User: The target is a four helix bundle protein from Verrucomicrobiota.

Target sequence: MTFDHERLNVYQRAIDFVAWSERATDDLPRALPVRDHLARAAESVPLNIAEGNGKPPGADRCRFLDIARGSALECAACLDVMEARGRMSESRVAEGKAVLVEVVSMLVGMIRANSATRVCESVGGVEYGISDNAGESKSRSTSMSKRGKVRTYPQGGVR

Starting minibinder: MSEAYKELLAELTDEELKKVYEGAVKTFELLLDAAPDDSDEIELMLDSVEEFFAEVAREMEERKRRKQ

In silico complex, binder last:
Amino acid sequence: MTFDHERLNVYQRAIDFVAWSERATDDLPRALPVRDHLARAAESVPLNIAEGNGKPPGADRCRFLDIARGSALECAACLDVMEARGRMSESRVAEGKAVLVEVVSMLVGMIRANSATRVCESVGGVEYGISDNAGESKSRSTSMSKRGKVRTYPQGGVR
Amino acid sequence: MSEAYKELLAELTDEELKKVYEGAVKTFELLLDAAPDDSDEIELMLDSVEEFFAEVAREMEERKRRKQ
Repeated sequence: MTFDHERLNVYQRAIDFVAWSERATDDLPRALPVRDHLARAAESVPLNIAEGNGKPPGADRCRFLDIARGSALECAACLDVMEARGRMSESRVAEGKAVLVEVVSMLVGMIRANSATRVCESVGGVEYGISDNAGESKSRSTSMSKRGKVRTYPQGGVR
Repeated sequence: MSEAYKELLAELTDEELKKVYEGAVKTFELLLDAAPDDSDEIELMLDSVEEFFAEVAREMEERKRRKQ
């Protein structure tokens, strides 16, 4: 079935990222905090995909897939920190991000496919963010949504 | 998630923080390219990226306050 194939594809790419990240950081100090953050976030991705895959379609599956998506983006942030601190080259970071983007894209597609039944929304996170998240991109800062179009970033944005 | 970002950013110099922000922009652009359709999928991608942008911006503003 197409869904079964897609679940296997995203899981395998998540495992690929874990293996890549281990090789990419093998020569870094084990006590380096960002190395530890990356290792934990990377392992979280396939584990949460597997948890979601074990659930029937619905809110629980989406919850685990959403956690996996967040962990994948945390990995990308870790790579940025490593690059900024001279611990990983720009080209290595680009390699890792290419895999992460594939994983995130597949996860988003799976989450949307499940949310068509409206079950995913009811299980959201804990406090839920009232966080103002709803309006965070309010100022049309979300206009950064288009390639090569106007990019509007949150305050503090420095180019 | 938010706590992890705070830990990652806390040890950075101002110059490193600026570079991290630039890297986040690159991640965002890659995600937009990977989601070509006019789907609500873009919203899900934006949520997580905007959370990281907001955390970076918050840290930058906090540092300005400490230097006043």

Model: The structures and binding outcomes here are all computed predictions, and none has been measured.

User: Does the S48G/E50R variant bind the target more tightly than the starting design?

Model: Yes, it is predicted to bind more tightly, and it becomes the baseline. Ser48 hydrogen-bonds to target Arg69 and rests against Leu73, while glycine only grazes them. Arg50 gains a hydrogen bond to target Thr152, where glutamate had no lasting partner. The binder also repositions, so neither substitution can take the credit alone.

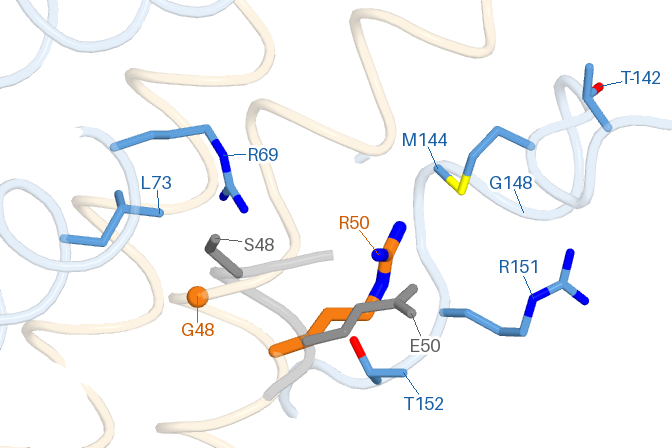
S48G and E50R near target Arg69, Leu73 and Thr152, with old side chains gray, new ones orange and target residues blue. In every panel, a dashed line is a polar contact in that particular model; some don't hold up in repeat predictions, and the text doesn't count them.

User: How does V20R/T27E/L44M affect the thermodynamic favourability of binding?

Model: Predicted favourability drops sharply, and the baseline stays. Val20 normally lies against target Asp80 and Val81, Thr27 hydrogen-bonds to Lys97, and Leu44 meets Val108, Ile111 and Arg112. The variant yields no reliable placement, so its contacts are unknown. Longer, charged side chains may fit poorly at 20 and 27, but that is an inference.

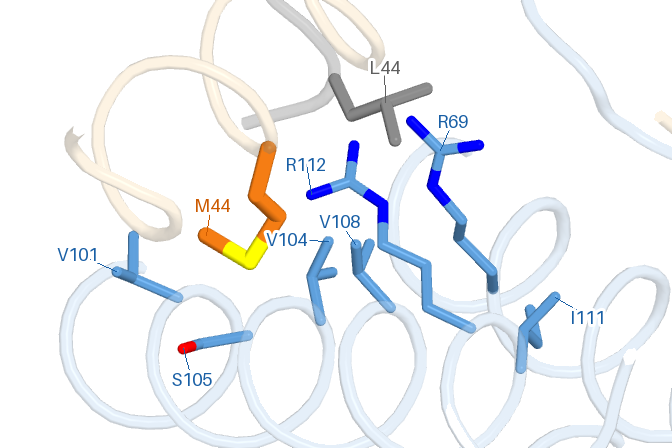
L44M with target Arg69, Val108, Ile111 and Arg112.

User: Is A4K/F28L/I42L a stronger binder, a weaker binder, or no change?

Model: No real change is predicted, so it is not kept. Position 4 trades alanine's contact with target His37 for a lysine salt bridge to Glu74. Leu28 loses phenylalanine's contact with target Tyr153, and position 42 stays off the interface. The gain and loss may offset each other.

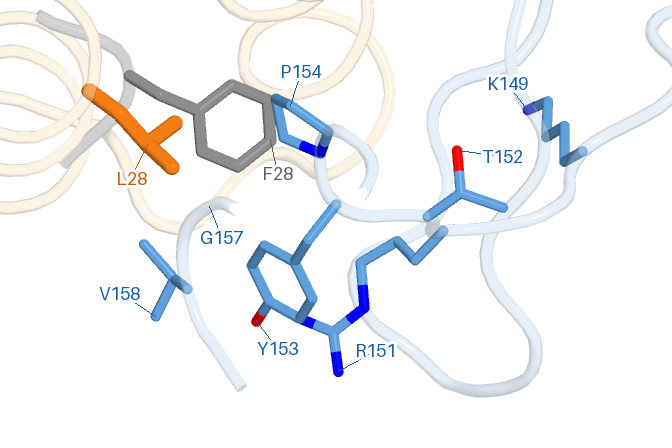
F28L with target Thr152, Tyr153 and Pro154.

User: What does A4E/Y21K do to the interaction with the target?

Model: Nothing notable; the modelled interaction holds and the baseline stands. Glu4 keeps alanine's contact with target His37, though it brings a like charge near Glu74. Lys21 gives up tyrosine's faint touch on target Tyr153 and Pro154. Position 4 seems to tolerate either charge.

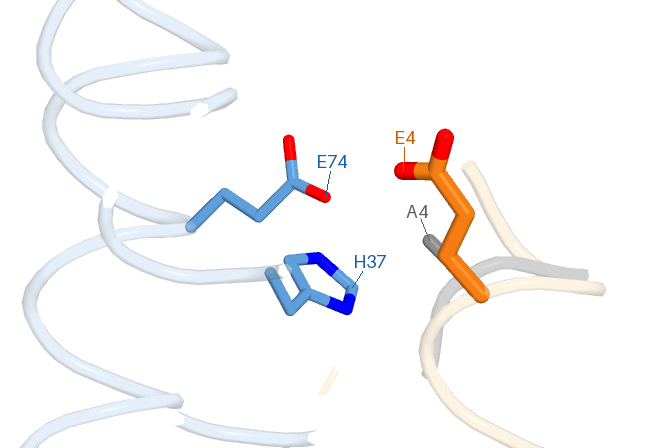
A4E with target His37 and Glu74.

User: What is the outlook for complex formation with M1S/A4L?

Model: It is predicted to be favoured, and this variant is the new baseline. Ser1 touches target Glu74, as methionine did. Leu4 spans both His37 and Glu74 of the target, where alanine reached only His37, and the adjusted pose brings binder Leu8 against target Val81. Fuller packing is a plausible reason, though the substitutions are not separated.

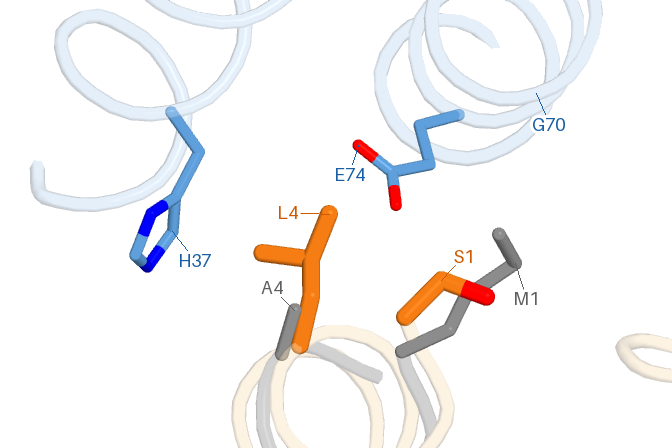
M1S and A4L with target His37, Gly70 and Glu74.

User: Does the binder bind better with Y21A/R50E?

Model: No, predicted binding is about the same, and neither is kept. Ala21 loses tyrosine's contact with target Tyr153. Arg50, which by now only brushes target Val150, gives way to a glutamate against Met144. Neither original side chain looks essential.

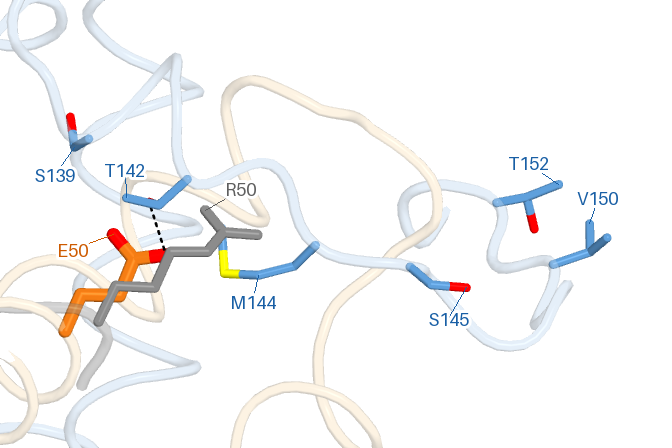
R50E with target Met144, Val150 and Thr152.

User: Does L8M/L9A/G23S bind more tightly than the baseline?

Model: Yes, the prediction is tighter binding, and all three carry forward. Met8 keeps leucine's contacts with target His37, Ala77, Cys78 and Val81 but loses Val34, while position 9 stays clear of the target. Gly23 offered only a backbone hydrogen bond to target Lys97; serine keeps it and adds bonds to Asp80, Glu83 and Lys97. Nearby, binder Lys26 pairs with target Glu83 and binder Thr27 bonds to Asp80. This polar network may explain the gain, as a small hydroxyl suits closely spaced charges.

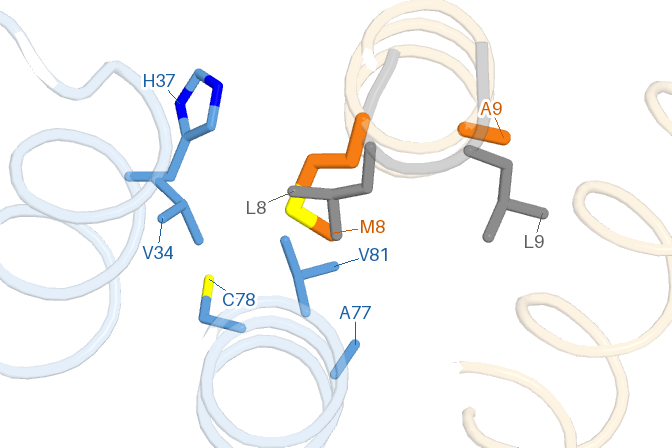
L8M and L9A with target Val34, His37, Ala77, Cys78 and Val81.

User: How does F28Y/L30Y affect the favourability of binding?

Model: It is predicted to be essentially unaffected, so the baseline remains. Tyr28 keeps phenylalanine's contact with target Tyr153 and adds a hydrogen bond to the backbone of Thr152. Tyr30 leans on target Lys97, as leucine did. The extra bond brings no evident benefit, perhaps because it is made to a loop.

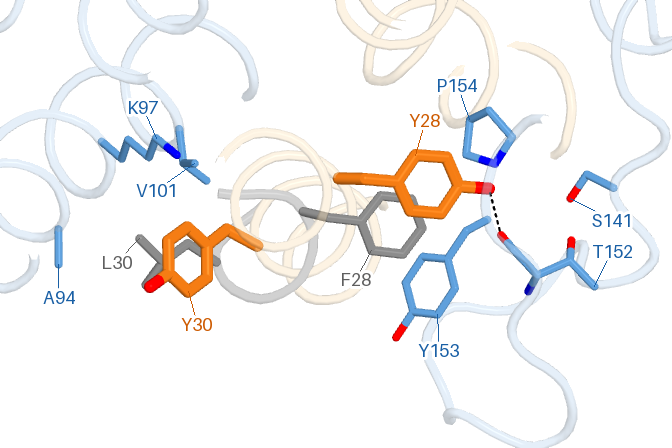
F28Y and L30Y with target Lys97, Thr152 and Tyr153.

User: Where does F28V/F53I fall: stronger, weaker, or no change?

Model: Under no change, by the prediction, and it is set aside. Both phenylalanines touch target Tyr153, and neither smaller replacement holds a target contact. That suggests aromatic packing against this loop contributes little.

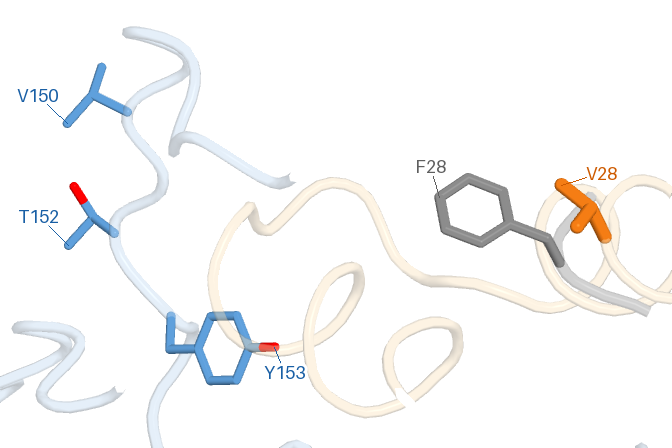
F28V with target Val150, Thr152 and Tyr153.

User: What does Y21R/F28N/L31T do to the interaction?

Model: It loosens the predicted interaction greatly and is not kept. Arg21 and Asn28 lose the aromatic contacts with target Pro154 and Tyr153. Leu31 sits among target Leu73, Val101 and Val104, whereas threonine only skims Val101. The binder moves, and its Ser23 and Thr27 lose their bonds to target Asp80. Since other replacements at 21 and 28 are tolerated, lost hydrophobic packing at 31 is a likely cause, though asparagine at 28 could also matter.

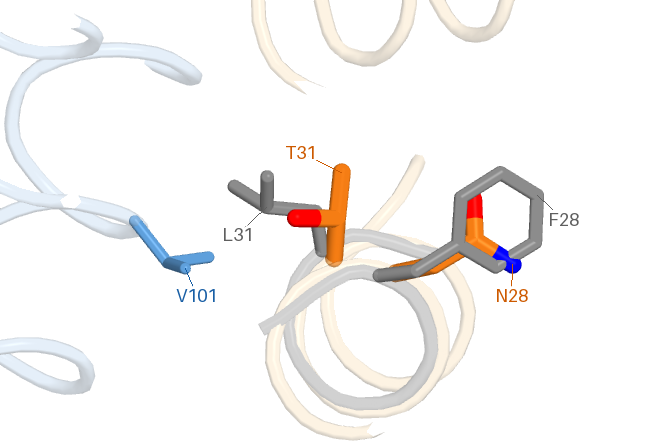
F28N and L31T with target Val101, the old binder laid onto the new pose.

User: What happens to complex formation with F28N/A35L/D40N?

Model: It is predicted to be strongly disfavoured, and the baseline holds. Asn28 hydrogen-bonds to target Tyr153 in place of phenylalanine's packing, and Leu35 reaches target Ser105, which alanine did not. Neutral Asn40, however, loses aspartate's salt bridge to target Arg112, and binder Ser23 lets go of Asp80 and Glu83. The missing charge may matter, but F28N appears in this large drop and the previous one, so it remains a suspect.

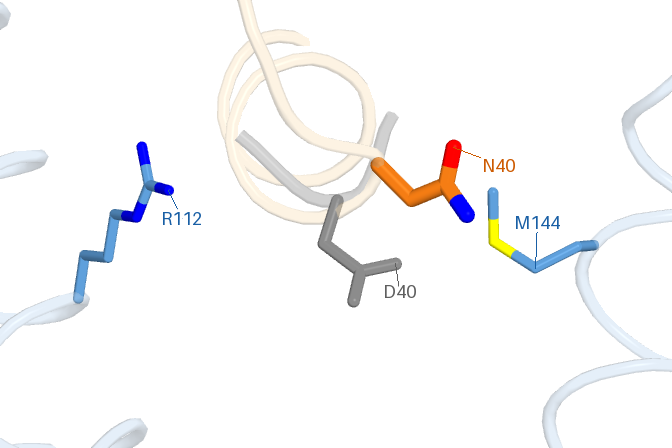
D40N with target Arg112 and Met144.

User: Is binding better with S1M/S23G?

Model: No, it is predicted to be worse, so both serines stay. Position 1 touches target Glu74 either way. Gly23 retains only the backbone bond to target Lys97, losing serine's bonds to Asp80, Glu83 and Lys97. The bridge from binder Lys26 to target Glu83 goes too. This supports a role for the Ser23 hydroxyl, without isolating it.

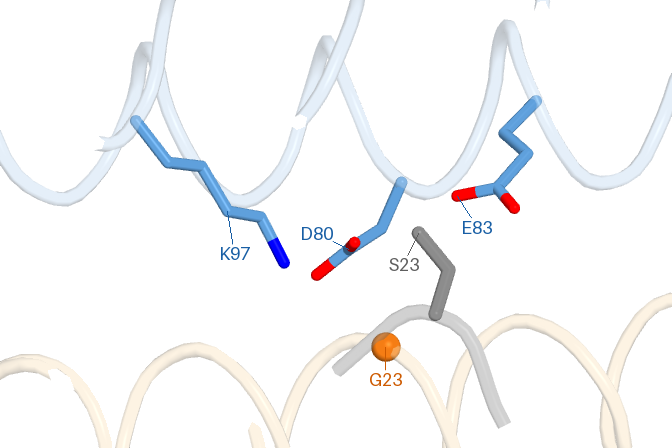
S23G with target Asp80, Glu83 and Lys97.

User: Does L31I/P36E bind more tightly than the baseline?

Model: No, less tightly in the model, and it is dropped. Ile31 keeps target Val101 but loses leucine's reach to Leu73 and Val104. Position 36, in a binder loop, has no stable target contact before or after, yet nearby Asp40 loses its bridge to target Arg112. Isoleucine branches closer to the backbone and may fit the patch less well; removing proline may also alter the loop.

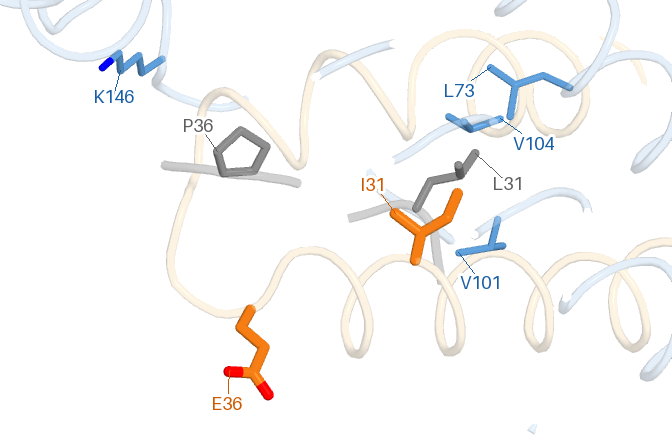
L31I and P36E with target Leu73, Val101, Val104 and Lys146.

User: How does the favourability of binding respond to T27S/D40E?

Model: The computed favourability hardly moves, and the baseline is unchanged. Ser27 preserves threonine's hydrogen bonds to target Asp80 and Lys97, so a hydroxyl seems sufficient. Glu40 only brushes target Arg112, losing aspartate's salt bridge. That bridge therefore looks dispensable, and its loss alone is unlikely to explain the drop in the variant carrying D40N.

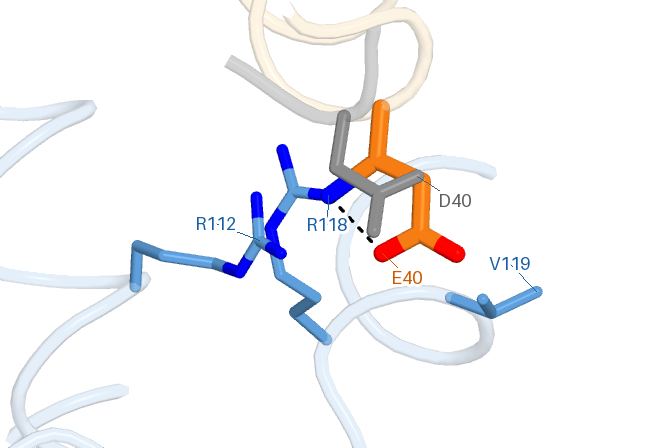
D40E with target Arg112, Arg118 and Val119.

User: Which bin suits L30E/I42A: stronger, weaker, or no change?

Model: It is a predicted weaker binder and is not adopted. Leu30 rests against target Lys97, but glutamate forms no salt bridge there and just grazes Val101. Ala42 loses isoleucine's marginal touch on target Val150. With tyrosine also tolerated at 30, that site may want a bulky, uncharged surface against lysine's carbon chain, though I42A could contribute.

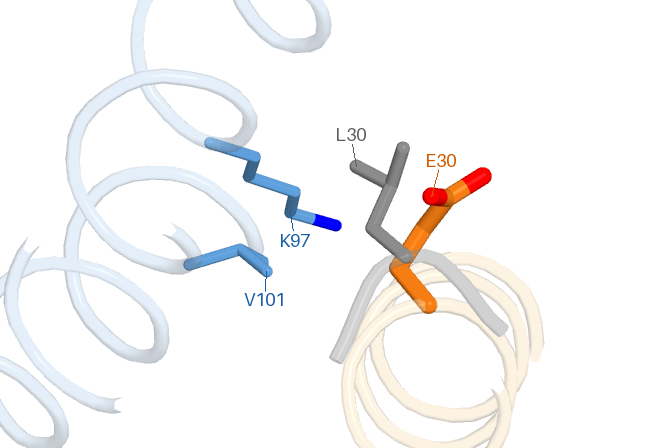
L30E with target Lys97 and Val101.

User: What does E11H/M45E/D47E do to the interaction?

Model: The interaction is expected to loosen, so the baseline stays. His11 loses glutamate's contact with target Pro33, while Glu47 keeps aspartate's salt bridge to Arg69. Glu45 still meets target Val104 and Val108, as methionine does, and now hydrogen-bonds to Ser105. Placing a charge against those valines may cost more than the bond returns, but its effect is not isolated.

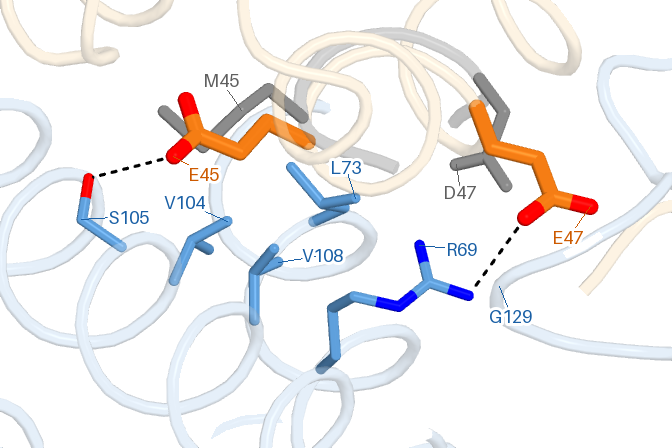
M45E and D47E with target Arg69, Val104, Ser105 and Val108.

User: How does complex formation fare with M8L/R50E?

Model: It is predicted to be about the same, and neither substitution is taken up. Leu8 covers methionine's patch of target His37, Ala77, Cys78 and Val81, and regains Val34. Position 50 makes only glancing contacts with either charge. So methionine at 8 and arginine at 50 probably account for little of the earlier gains.

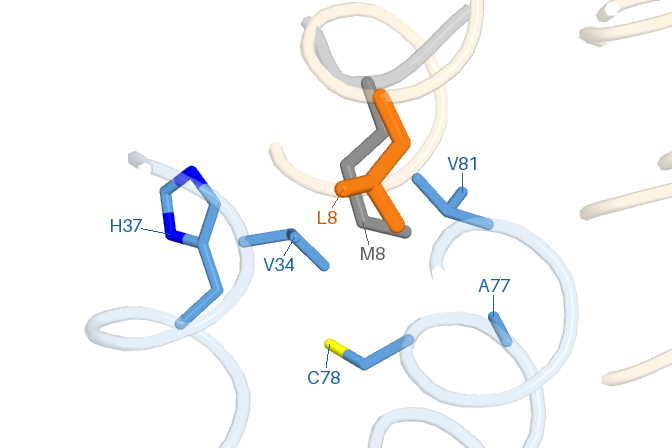
M8L with target Val34, His37, Ala77, Cys78 and Val81.

User: Does the binder do better with L4A/S23G/R50E?

Model: No, predicted binding is worse, and the baseline is retained. Ala4 loses leucine's contact with target His37 and scarcely reaches Glu74. Gly23 again gives up the side-chain bonds to target Asp80, Glu83 and Lys97, while position 50 remains peripheral. Since R50E appears in neutral variants, the losses at 4 and 23 are the likelier causes.

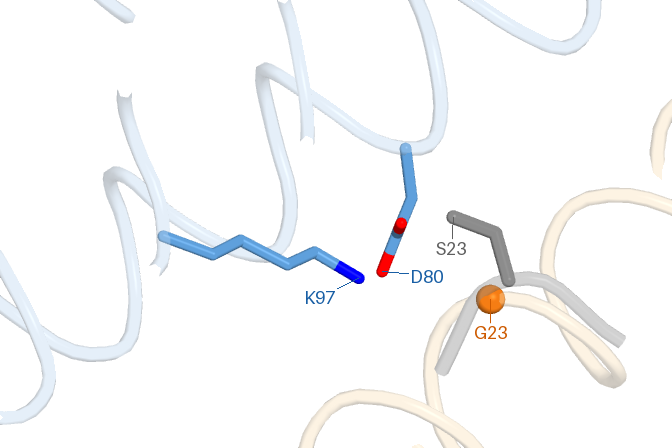
S23G with target Asp80 and Lys97, the old binder laid onto the new pose.

User: Which design is best overall, and what does this target want?

Model: The best carries M1S/A4L/L8M/L9A/G23S/S48G/E50R. It is predicted to bind far better than the start, with a confidently modelled interface.

Final sequence: SSELYKEMAAELTDEELKKVYESAVKTFELLLDAAPDDSDEIELMLDGVREFFAEVAREMEERKRRKQ

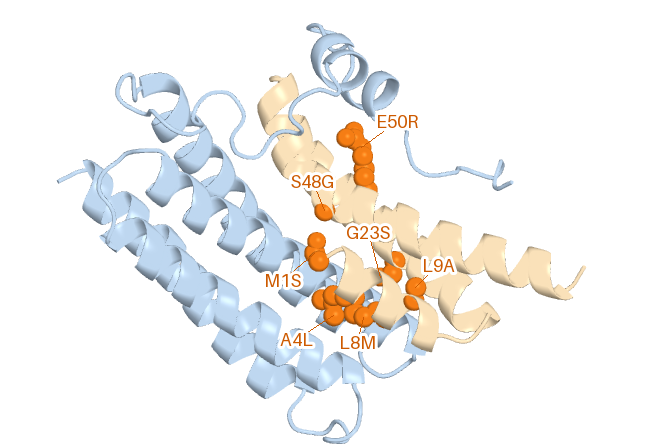
The final complex, with the target pale blue, the binder pale orange and side chains that differ from the start as orange spheres.

The predictions favor hydrophobic packing on either side of a polar cluster. On one side, binder Leu4 meets target His37 and Glu74, leucine or methionine at 8 covers Ala77, Cys78 and Val81, and Val20 sits against Val81 and Ala84. On the other, binder Leu31 fits target Leu73, Val101 and Val104, with Leu44 and Met45 against Val108.

Between them, the predictions favor small hydroxyl side chains, serine at 23 and serine or threonine at 27, bonding into the target's cluster of Asp80, Glu83 and Lys97. Leucine or tyrosine suits position 30, and an acidic residue at 47 pairs with target Arg69. Binder positions 21, 50 and 53, near the target's Tyr153 loop, appear permissive.

The predictions argue against glycine at 23, threonine or isoleucine at 31, asparagine at 28 or 40, and charges at 20, 27, 30 or 45. Each of these comes from variants with several substitutions, so the individual blame remains an inference.